A surface that mixes exposed hydrocarbon with charged side chains poses a double problem: a partner must cover the nonpolar patches without stranding the charges beside them. The largely helical site considered here, on a DinB family protein from unclassified Chloroflexota, was such a surface, and its partner was a 92-residue minibinder. All structures were predicted and every judgment of binding was inferred from them, with nothing measured.

Target sequence: MPSPLPPASEAWRNSITARITAINDMLDMAAADLTLEQMNHVERKGVLPIAFSLIHVVGGQDRNVSRFITRTPSLWESGDWKRKVGLVGEPPMRGTPMADAEKIRFGNADAWRGYQAAVFAKTENALANAPLEVFDRDAFDGKRPDDLKGGFLAMLVPSGTIRVREIIEAYIFQHAARHLGEIEHARALVGLGGLS

Starting binder: SYEFYDSLRKKIKNAKNKGPYSFYLNLFIMMSMLEAFYVRYLEEKGINIDDPKIMEKIQQKSYEKALDYLKEHFDDDDFDFDFDDFDFDDIL

A model of the two together, with the target as the first chain:
């Protein structure tokens, strides 16, 4: 067997935890002052509502933490959150058609903030407290996907084993950080400032 | 210590308008991406990054490269980040 990469370190864990905590704090700020009407506002066809951006990012974090770190059902699945949030539509996934994404609405803004807070608490606890060897696991159990075209994950790991730690870098941190810009723009459309 | 990320977190939270917010958020994103590449580069060379001084150097280099890149490219109409343009052996 070729020599493996070094195991994940506490220095790495502390860095990614600080970065994800910062992004989660910014997402909490983004959602804190939104009314239900603002979350659901569609400016025009082809412009997705803030509700889409929120469930896309936070639901994605929930699924990735649950699949790759805790190996438990997502909070969305186990906590009856579709009913509590009053979600119209389905949580978006990779490849979700625009027509389905445009239908996404929340029925309860405070329930949404409750789901978001629960996801962030689970994520931050899992990052800080999981055994370090969790982050070294092969994320795909030897079955690396062949369709990872052109994304940050593919650039960071062009070939070979993708570890859980690279999933966290790409699909949890970088994904959330990039979509914060989209949320800031959408807030301006409903008459709010950005996260300033 | 993670002073660069904490400083950027505070600047992002305190930004009063979209200009400074967008720049600091992109700096935060790019610094994090470059950190991941530096860590991978050093790990492939068998270097232990659990030393806080090594991690601090990674973060300082990532910050400097991200800042230089954004100062040059942030206002470009077709901003396109290309990691093939970065050389990570300057950490050695």
């Amino acid at each position: 067997m070729p020599s493996p990469l070094p195991p994940a370190s506490e220095a790495w864990r502390n860095s990614i935890t600080a970065r994800i905590t910062a992004i989660n704090d910014m997402l909490d700020m983004a959602a804190a002052d939104l009314t239900l009407e603002q979350m659901n506002h569609v400016e025009r066809k082809g412009v997705l509502p803030i509700a889409f951006s929120l469930i896309h990012v936070v639901g994605g974090q929930d699924r990735n933490v649950s699949r790759f770190i805790t190996r438990t059902p997502s909070l969305w699945e186990s906590g009856d959150w579709k009913r509590k949030v009053g979600l119209v539509g389905e949580p978006p996934m990779r490849g979700t058609p625009m027509a389905d994404a445009e239908k996404i609405r929340f029925g309860n803004a405070d329930a949404w903030r409750g789901y978001q807070a629960a996801v962030f608490a689970k994520t931050e606890n899992a990052l800080a407290n999981a055994p370090l060897e969790v982050f070294d696991r092969d994320a795909f159990d030897g079955k690396r996907p062949d369709d990872l075209k052109g994304g940050f994950l593919a650039m960071l790991v062009p070939s070979g084993t993708i570890r859980v730690r690279e999933i966290i870098e790409a699909y949890i941190f970088q994904h959330a950080a990039r979509h914060l810009g989209e949320i800031e723009h959408a807030r301006a459309l409903v008459g709010l400032g950005g996260l300033s | 210590s993670y002073e660069f990320y904490d400083s950027l977190r505070k600047k992002i939270k305190n930004a009063k308008n979209k200009g400074p917010y967008s720049f600091y958020l992109n700096l935060f994103i790019m610094m994090s991406m470059l950190e991941a590449f530096y860590v991978r580069y050093l790990e492939e060379k068998g270097i232990n990054i659990d030393d806080p001084k090594i991690m601090e150097k990674i973060q300082q280099k990532s910050y400097e490269k991200a800042l230089d890149y954004l100062k040059e490219h942030f206002d470009d109409d077709d901003f396109d980040f290309d990691f093939d343009d970065f050389d990570f052996d300057d950490i050695l």

In the starting model, the binder's second helix lay across the site, flanked by contacts from its first and third helices and its loops. Each variant mutated the best design so far and replaced it only if it ranked higher.

Phenylalanine 28 to tyrosine, alanine 36 to valine and phenylalanine 83 to leucine yielded a far looser predicted binder. Binder Phe28 had packed against target Arg19, Ile23 and Phe173; tyrosine kept only Phe173, perhaps because its hydroxyl suited that nonpolar patch poorly. Val36 added a contact with target Glu169 and Leu83 stayed on target Met155, but binder Arg9 lost its salt bridge to target Asp25.

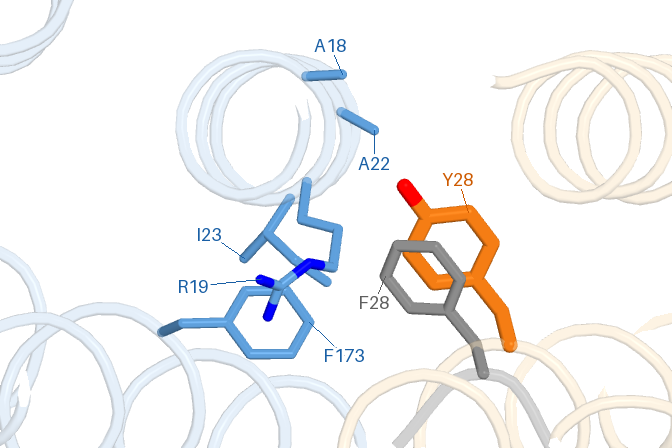
Phenylalanine 28 to tyrosine near target Arg19, Ile23 and Phe173, with the old side chain gray, the new one orange and target residues blue. Throughout, dashed lines are the polar contacts of just the one model drawn; a bond that most other predictions lack is treated as absent in the text.

With isoleucine 29 to asparagine, valine 39 to isoleucine and phenylalanine 83 to methionine, predicted binding appeared essentially unaffected. Asn29 still met target Ala177, Met83 still covered target Met155, and position 39 remained peripheral. Binder Gln59 lost its hydrogen bond to target Ser15 without evident net cost.

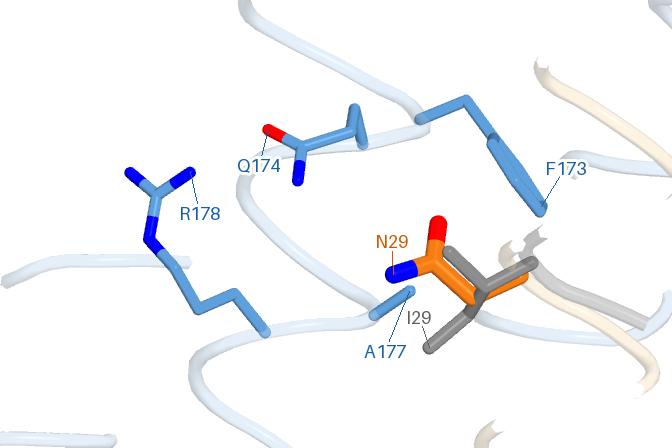
Isoleucine 29 to asparagine beside target Gln174 and Ala177.

For alanine 36 to lysine, valine 39 to isoleucine and aspartate 50 to isoleucine, the computed verdict was much worse, with no reliable binding arrangement. Binder Ala36 had rested on target Leu156, where a long, charged chain may have been hard to accommodate. Isoleucine also lacked the carboxylate of binder Asp50, a residue that had hydrogen-bonded to the target backbone at Glu10 and Ala11.

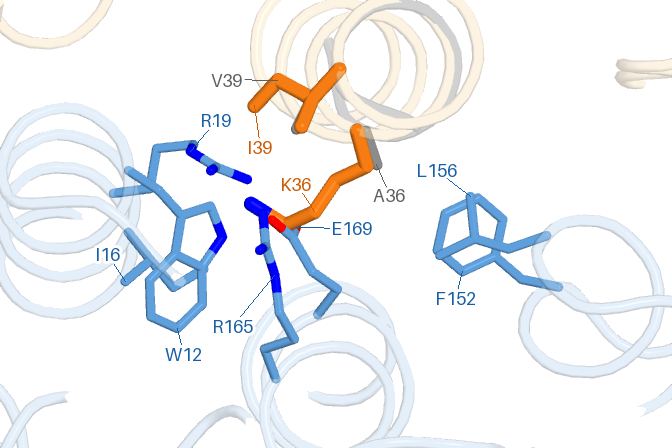
Alanine 36 to lysine and valine 39 to isoleucine, overlaid on the earlier pose near target Trp12, Leu156 and Arg165.

Introduced together, glutamate 35 to asparagine and glutamate 43 to aspartate produced a large predicted loss of binding and left the placement uncertain. Binder Glu35 had engaged target Ser15 and Arg19, while Glu43 had formed salt bridges with target Arg163 and Arg165. Both replacements were shorter and one was neutral, so reach and charge were plausible causes.

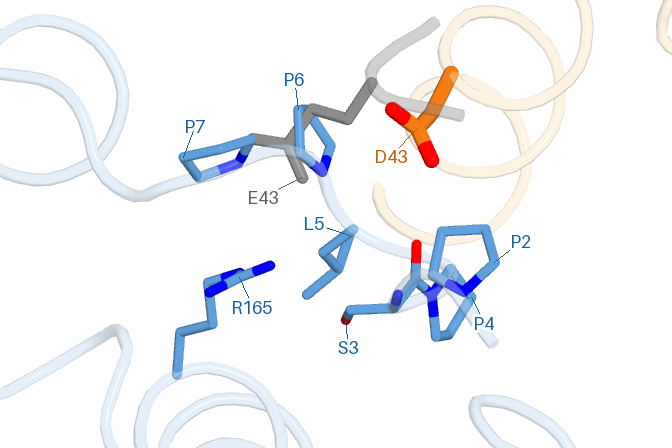
Glutamate 43 to aspartate near target Pro6 and Arg165.

With phenylalanine 28 to serine, glutamate 35 to methionine and glutamate 43 to alanine, affinity was expected to fall sharply. No dependable complex emerged. The mutations removed the ring that covered target Ile23 and Phe173 along with both carboxylates that paired with the target's arginines, so their separate costs were unknown.

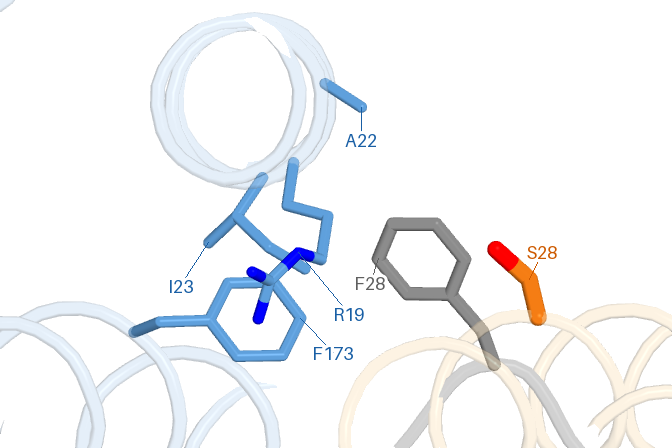
Phenylalanine 28 to serine, overlaid on the earlier pose near target Ile23 and Phe173.

Glutamate 35 to tyrosine, alanine 36 to lysine and glutamate 44 to aspartate greatly destabilized the modelled complex, leaving its geometry unresolved. An acid facing target Arg19 had given way to a bulky ring with a positive neighbour, probably a poor match for arginine. Binder Glu44 had only packed against target Leu5.

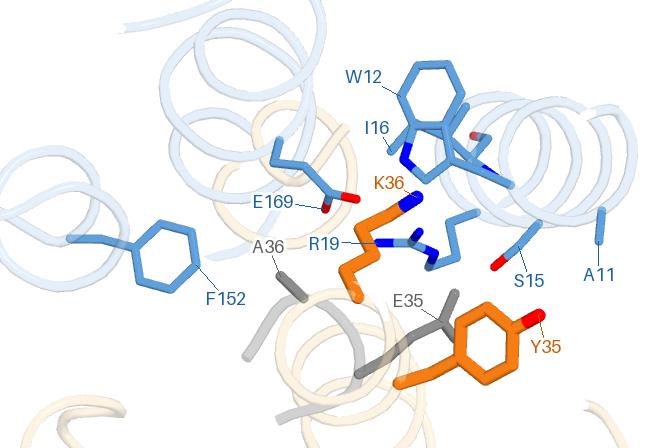
Glutamate 35 to tyrosine and alanine 36 to lysine, overlaid on the earlier pose near target Ser15, Arg19 and Glu169.

Isoleucine 29 to valine and arginine 40 to phenylalanine gave a looser predicted binder. Val29 kept its contact with target Ala177. Binder Arg40 had packed on target Leu156 and Val157 and paired with Glu166, though close to the like charge of Arg163. Phenylalanine removed attraction and repulsion alike and only grazed the surface, but its share in the loss was not isolated.

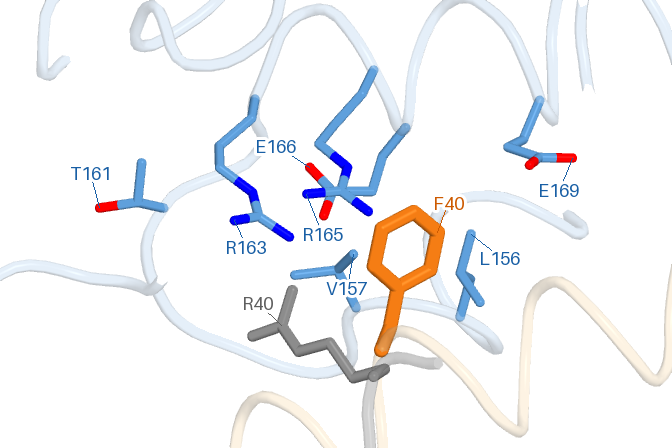
Arginine 40 to phenylalanine among target Leu156, Arg163 and Glu166.

In the presence of tyrosine 5 to phenylalanine, isoleucine 49 to methionine and aspartate 50 to leucine, modelled binding appeared about the same. Phe5 packed on target Arg19 as tyrosine had, and Met49 reached target Pro6. Leu50 stayed against target Ser9 but gave up the hydrogen bonds to the target backbone, suggesting that these were dispensable or offset by new packing.

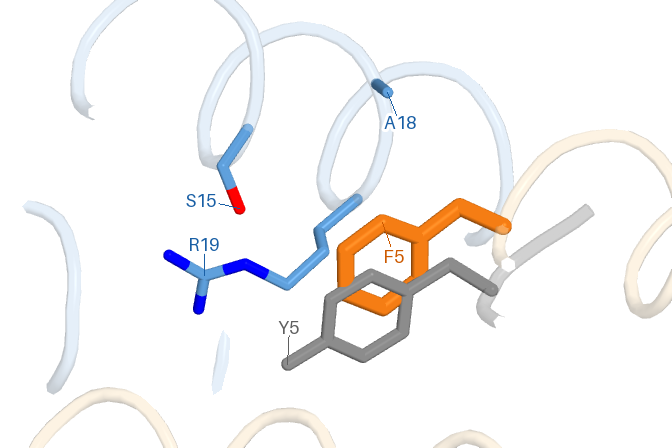
Tyrosine 5 to phenylalanine near target Ser15, Ala18 and Arg19.

The predicted verdict on tyrosine 5 to phenylalanine, phenylalanine 37 to tyrosine and phenylalanine 83 to tyrosine was far worse, with no trustworthy placement. Since Phe5 had been tolerated in the preceding variant, suspicion fell on the added hydroxyls. Binder Phe37 had packed against target Phe152, Met155 and Leu156, and Phe83 against Met155, side chains with little to offer a hydrogen-bonding group.

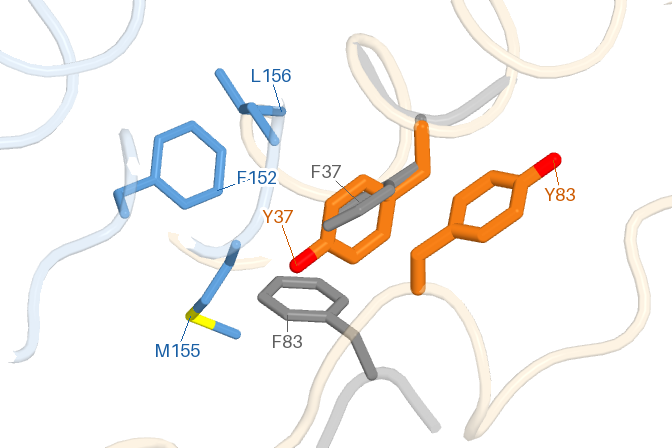
Phenylalanine 37 and phenylalanine 83 to tyrosine beside target Phe152, Met155 and Leu156.

Serine 32 to glutamate with glutamate 43 to glutamine caused a large computed loss of binding, and the pose became indeterminate. Binder Ser32 had hydrogen-bonded to target Arg19 while touching Phe173, in a space possibly too tight for glutamate. Glutamine preserved the length of binder Glu43 but not its charge toward target Arg163 and Arg165.

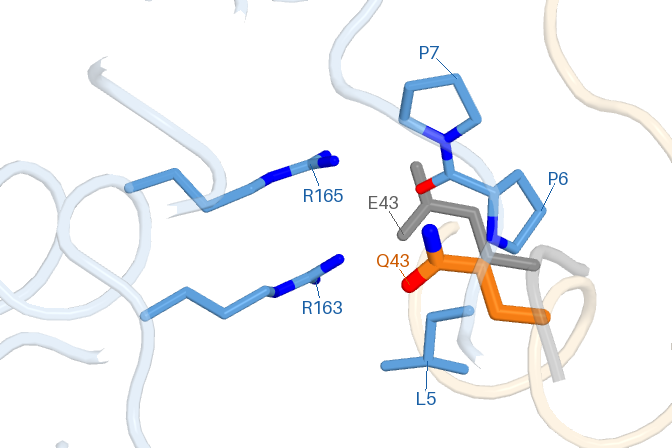
Glutamate 43 to glutamine, overlaid on the earlier pose near target Arg163 and Arg165.

With tyrosine 21 to phenylalanine, isoleucine 29 to threonine and arginine 40 to phenylalanine, affinity was predicted to increase, and this variant became the best design so far. Phe21 retained target Glu184 and Leu195, Thr29 retained Ala177, and binder Lys13 gained a contact with target Met26. Phe40 again made only glancing contact. As it had also appeared in a weaker variant, positions 21 and 29 may have made the difference, although the contacts did not show how.

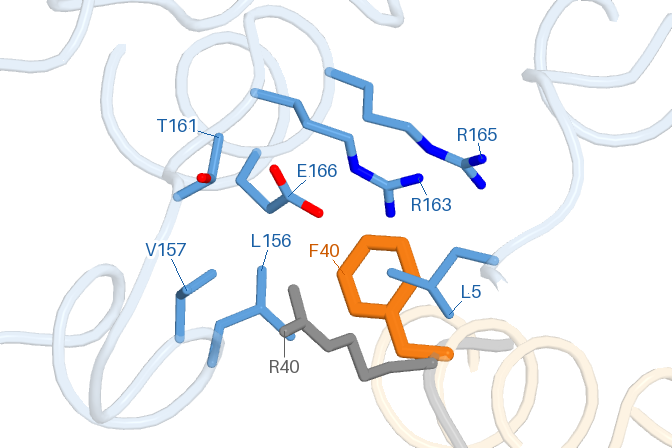
Arginine 40 to phenylalanine near target Leu156, Val157, Arg163 and Glu166.

Glutamate 43 to tryptophan and phenylalanine 83 to leucine strongly destabilized the predicted complex, which had no well-defined arrangement. Tryptophan could not reproduce the salt bridges to target Arg163 and Arg165, and leucine offered less surface than the ring that now touched target Phe152 and Met155.

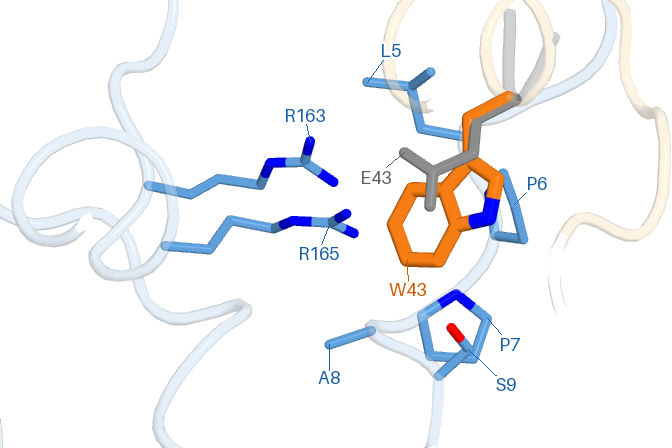
Glutamate 43 to tryptophan, overlaid on the earlier pose near target Pro6, Arg163 and Arg165.

Lysine 10 to glutamate and phenylalanine 37 to leucine yielded a tighter predicted binder, and both were carried forward. Leu37 kept the ring's contacts with target Phe152, Met155 and Leu156, suggesting that nonpolar character mattered more than aromaticity. Binder position 10 made no persistent target contact before or after, so any contribution was presumably indirect. Binder Lys18 gained a hydrogen bond to target His185, while Asp50 lost one to the target backbone.

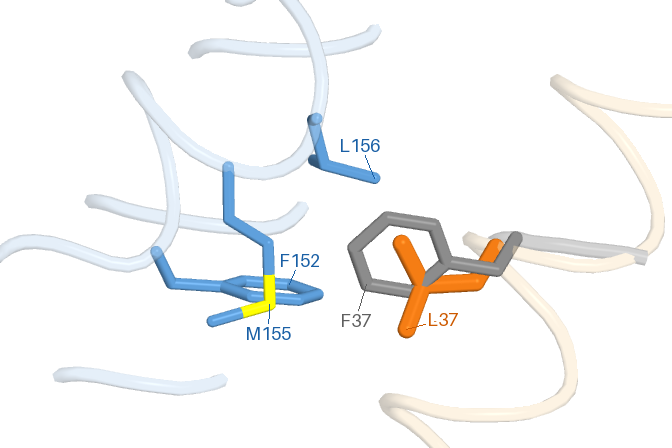
Phenylalanine 37 to leucine against target Phe152, Met155 and Leu156.

With glutamate 35 to aspartate and glutamate 44 to lysine, computed binding appeared greatly diminished. Asp35 kept the charge but lost target Ser15 and Arg19, consistent with a side chain too short to reach. Position 44 went from brushing target Leu5 to no lasting contact, though its charge reversal could also have mattered. Binder Arg9 and Lys18 lost their polar links to target Asp25 and His185.

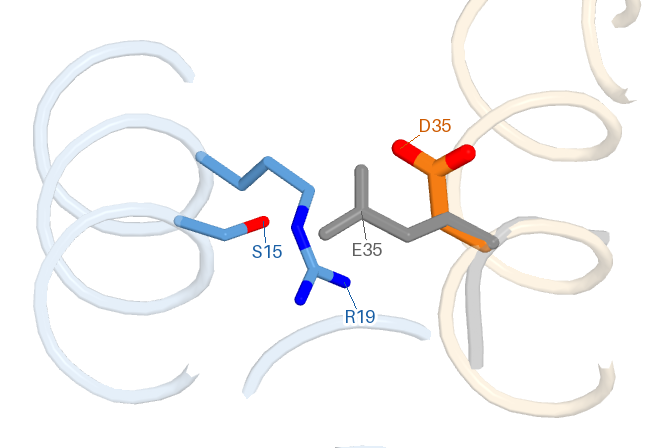
Glutamate 35 to aspartate near target Ser15 and Arg19.

For arginine 9 to glutamate and phenylalanine 21 to methionine, the modelled verdict was much worse, and no convincing pose was found. The first mutation turned a salt bridge with target Asp25 into a likely repulsion. The second exchanged the rigid ring on target Glu184 and Leu195 for a flexible chain.

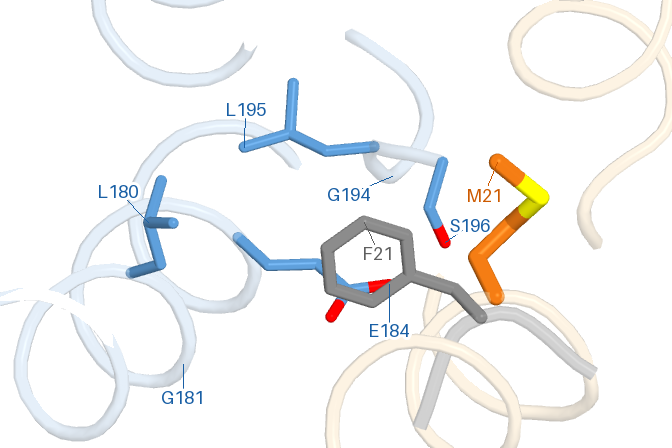
Phenylalanine 21 to methionine near target Glu184 and Leu195.

Introduced into the best design so far, arginine 9 to glutamate and serine 32 to threonine produced a large predicted loss, again without a secure placement. The repeated charge reversal opposite target Asp25 was a plausible cause. Threonine preserved the hydroxyl that had bonded to target Arg19, but its extra methyl might have crowded target Phe173.

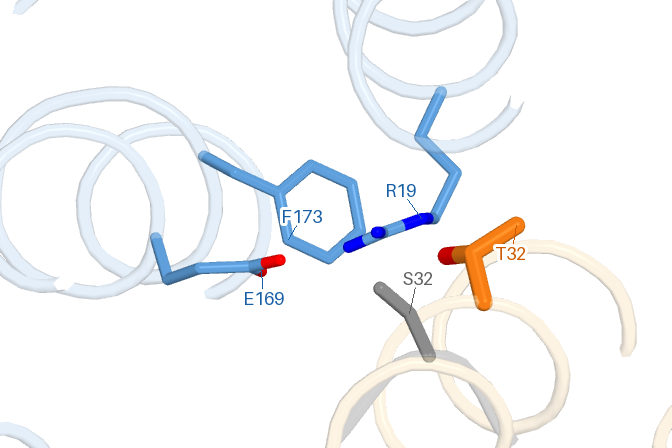
Serine 32 to threonine near target Arg19, Glu169 and Phe173.

With phenylalanine 21 to tyrosine, phenylalanine 28 to serine and glutamate 35 to phenylalanine, affinity was expected to drop steeply, and the complex could not be reliably modelled. Tyr21 had been accommodated in the starting design. The likelier causes were therefore the loss of the ring on target Ala22, Ile23 and Phe173 and of the acid at target Arg19.

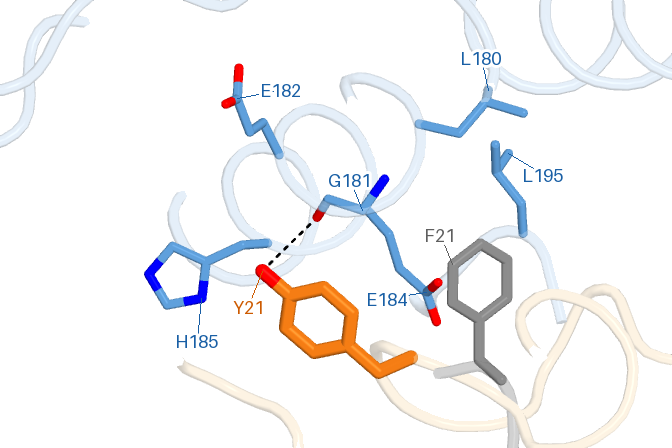
Phenylalanine 21 to tyrosine near target Glu184, His185 and Leu195.

Serine 32 to lysine, glutamate 35 to valine and glutamate 44 to aspartate severely destabilized the computed complex, leaving no credible arrangement. Both polar partners of target Arg19 were replaced, one by a like charge and the other by hydrocarbon. Binder Glu44, only lightly touching target Leu5, seemed less likely to be responsible.

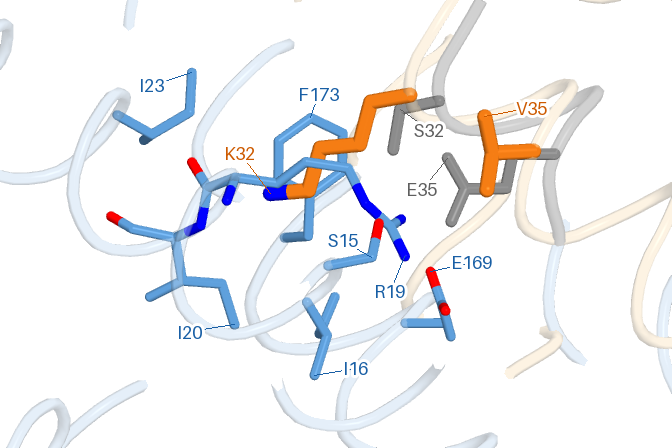
Serine 32 to lysine and glutamate 35 to valine, overlaid on the earlier pose near target Ser15, Arg19 and Phe173.

The best design overall thus carried lysine 10 to glutamate, tyrosine 21 to phenylalanine, isoleucine 29 to threonine, phenylalanine 37 to leucine and arginine 40 to phenylalanine. It was predicted to bind far better than the start, through a confidently modelled interface.

Final binder: SYEFYDSLREKIKNAKNKGPFSFYLNLFTMMSMLEALYVFYLEEKGINIDDPKIMEKIQQKSYEKALDYLKEHFDDDDFDFDFDDFDFDDIL

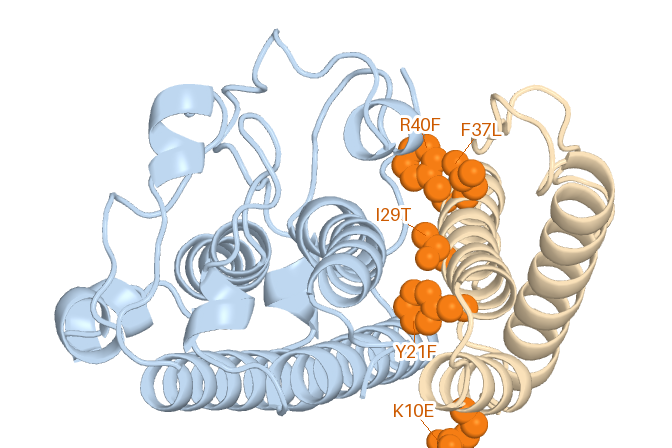
The whole final complex, with the target pale blue, the binder pale orange and side chains that differ from the start as orange spheres.

Because mutations always came in groups, the preferences of single positions remained inferences. The predictions favored a nonpolar core on the binder's second helix: Phe21 on target Glu184 and Leu195, Leu25 on Leu180, Phe28 on Ile23 and Phe173, Met33 on Phe152, and Leu37 on Phe152, Met155 and Leu156. Small side chains suited binder positions 32 and 36, with serine at 32 hydrogen-bonding to target Arg19. Around this core they favored complementary charges of sufficient reach: binder Arg9 and Lys13 for target Asp25, Glu35 for Arg19, and Glu43 for Arg163 and Arg165. Binder positions 5, 29, 39, 49 and 50 appeared more permissive, and position 83 tolerated methionine.

The changes to avoid, according to these predictions, were shortening or neutralizing binder Glu35 and Glu43, reversing the charge of Arg9, enlarging Ser32 or Ala36, removing the ring at 28, and adding hydroxyls to the rings at 28, 37 or 83.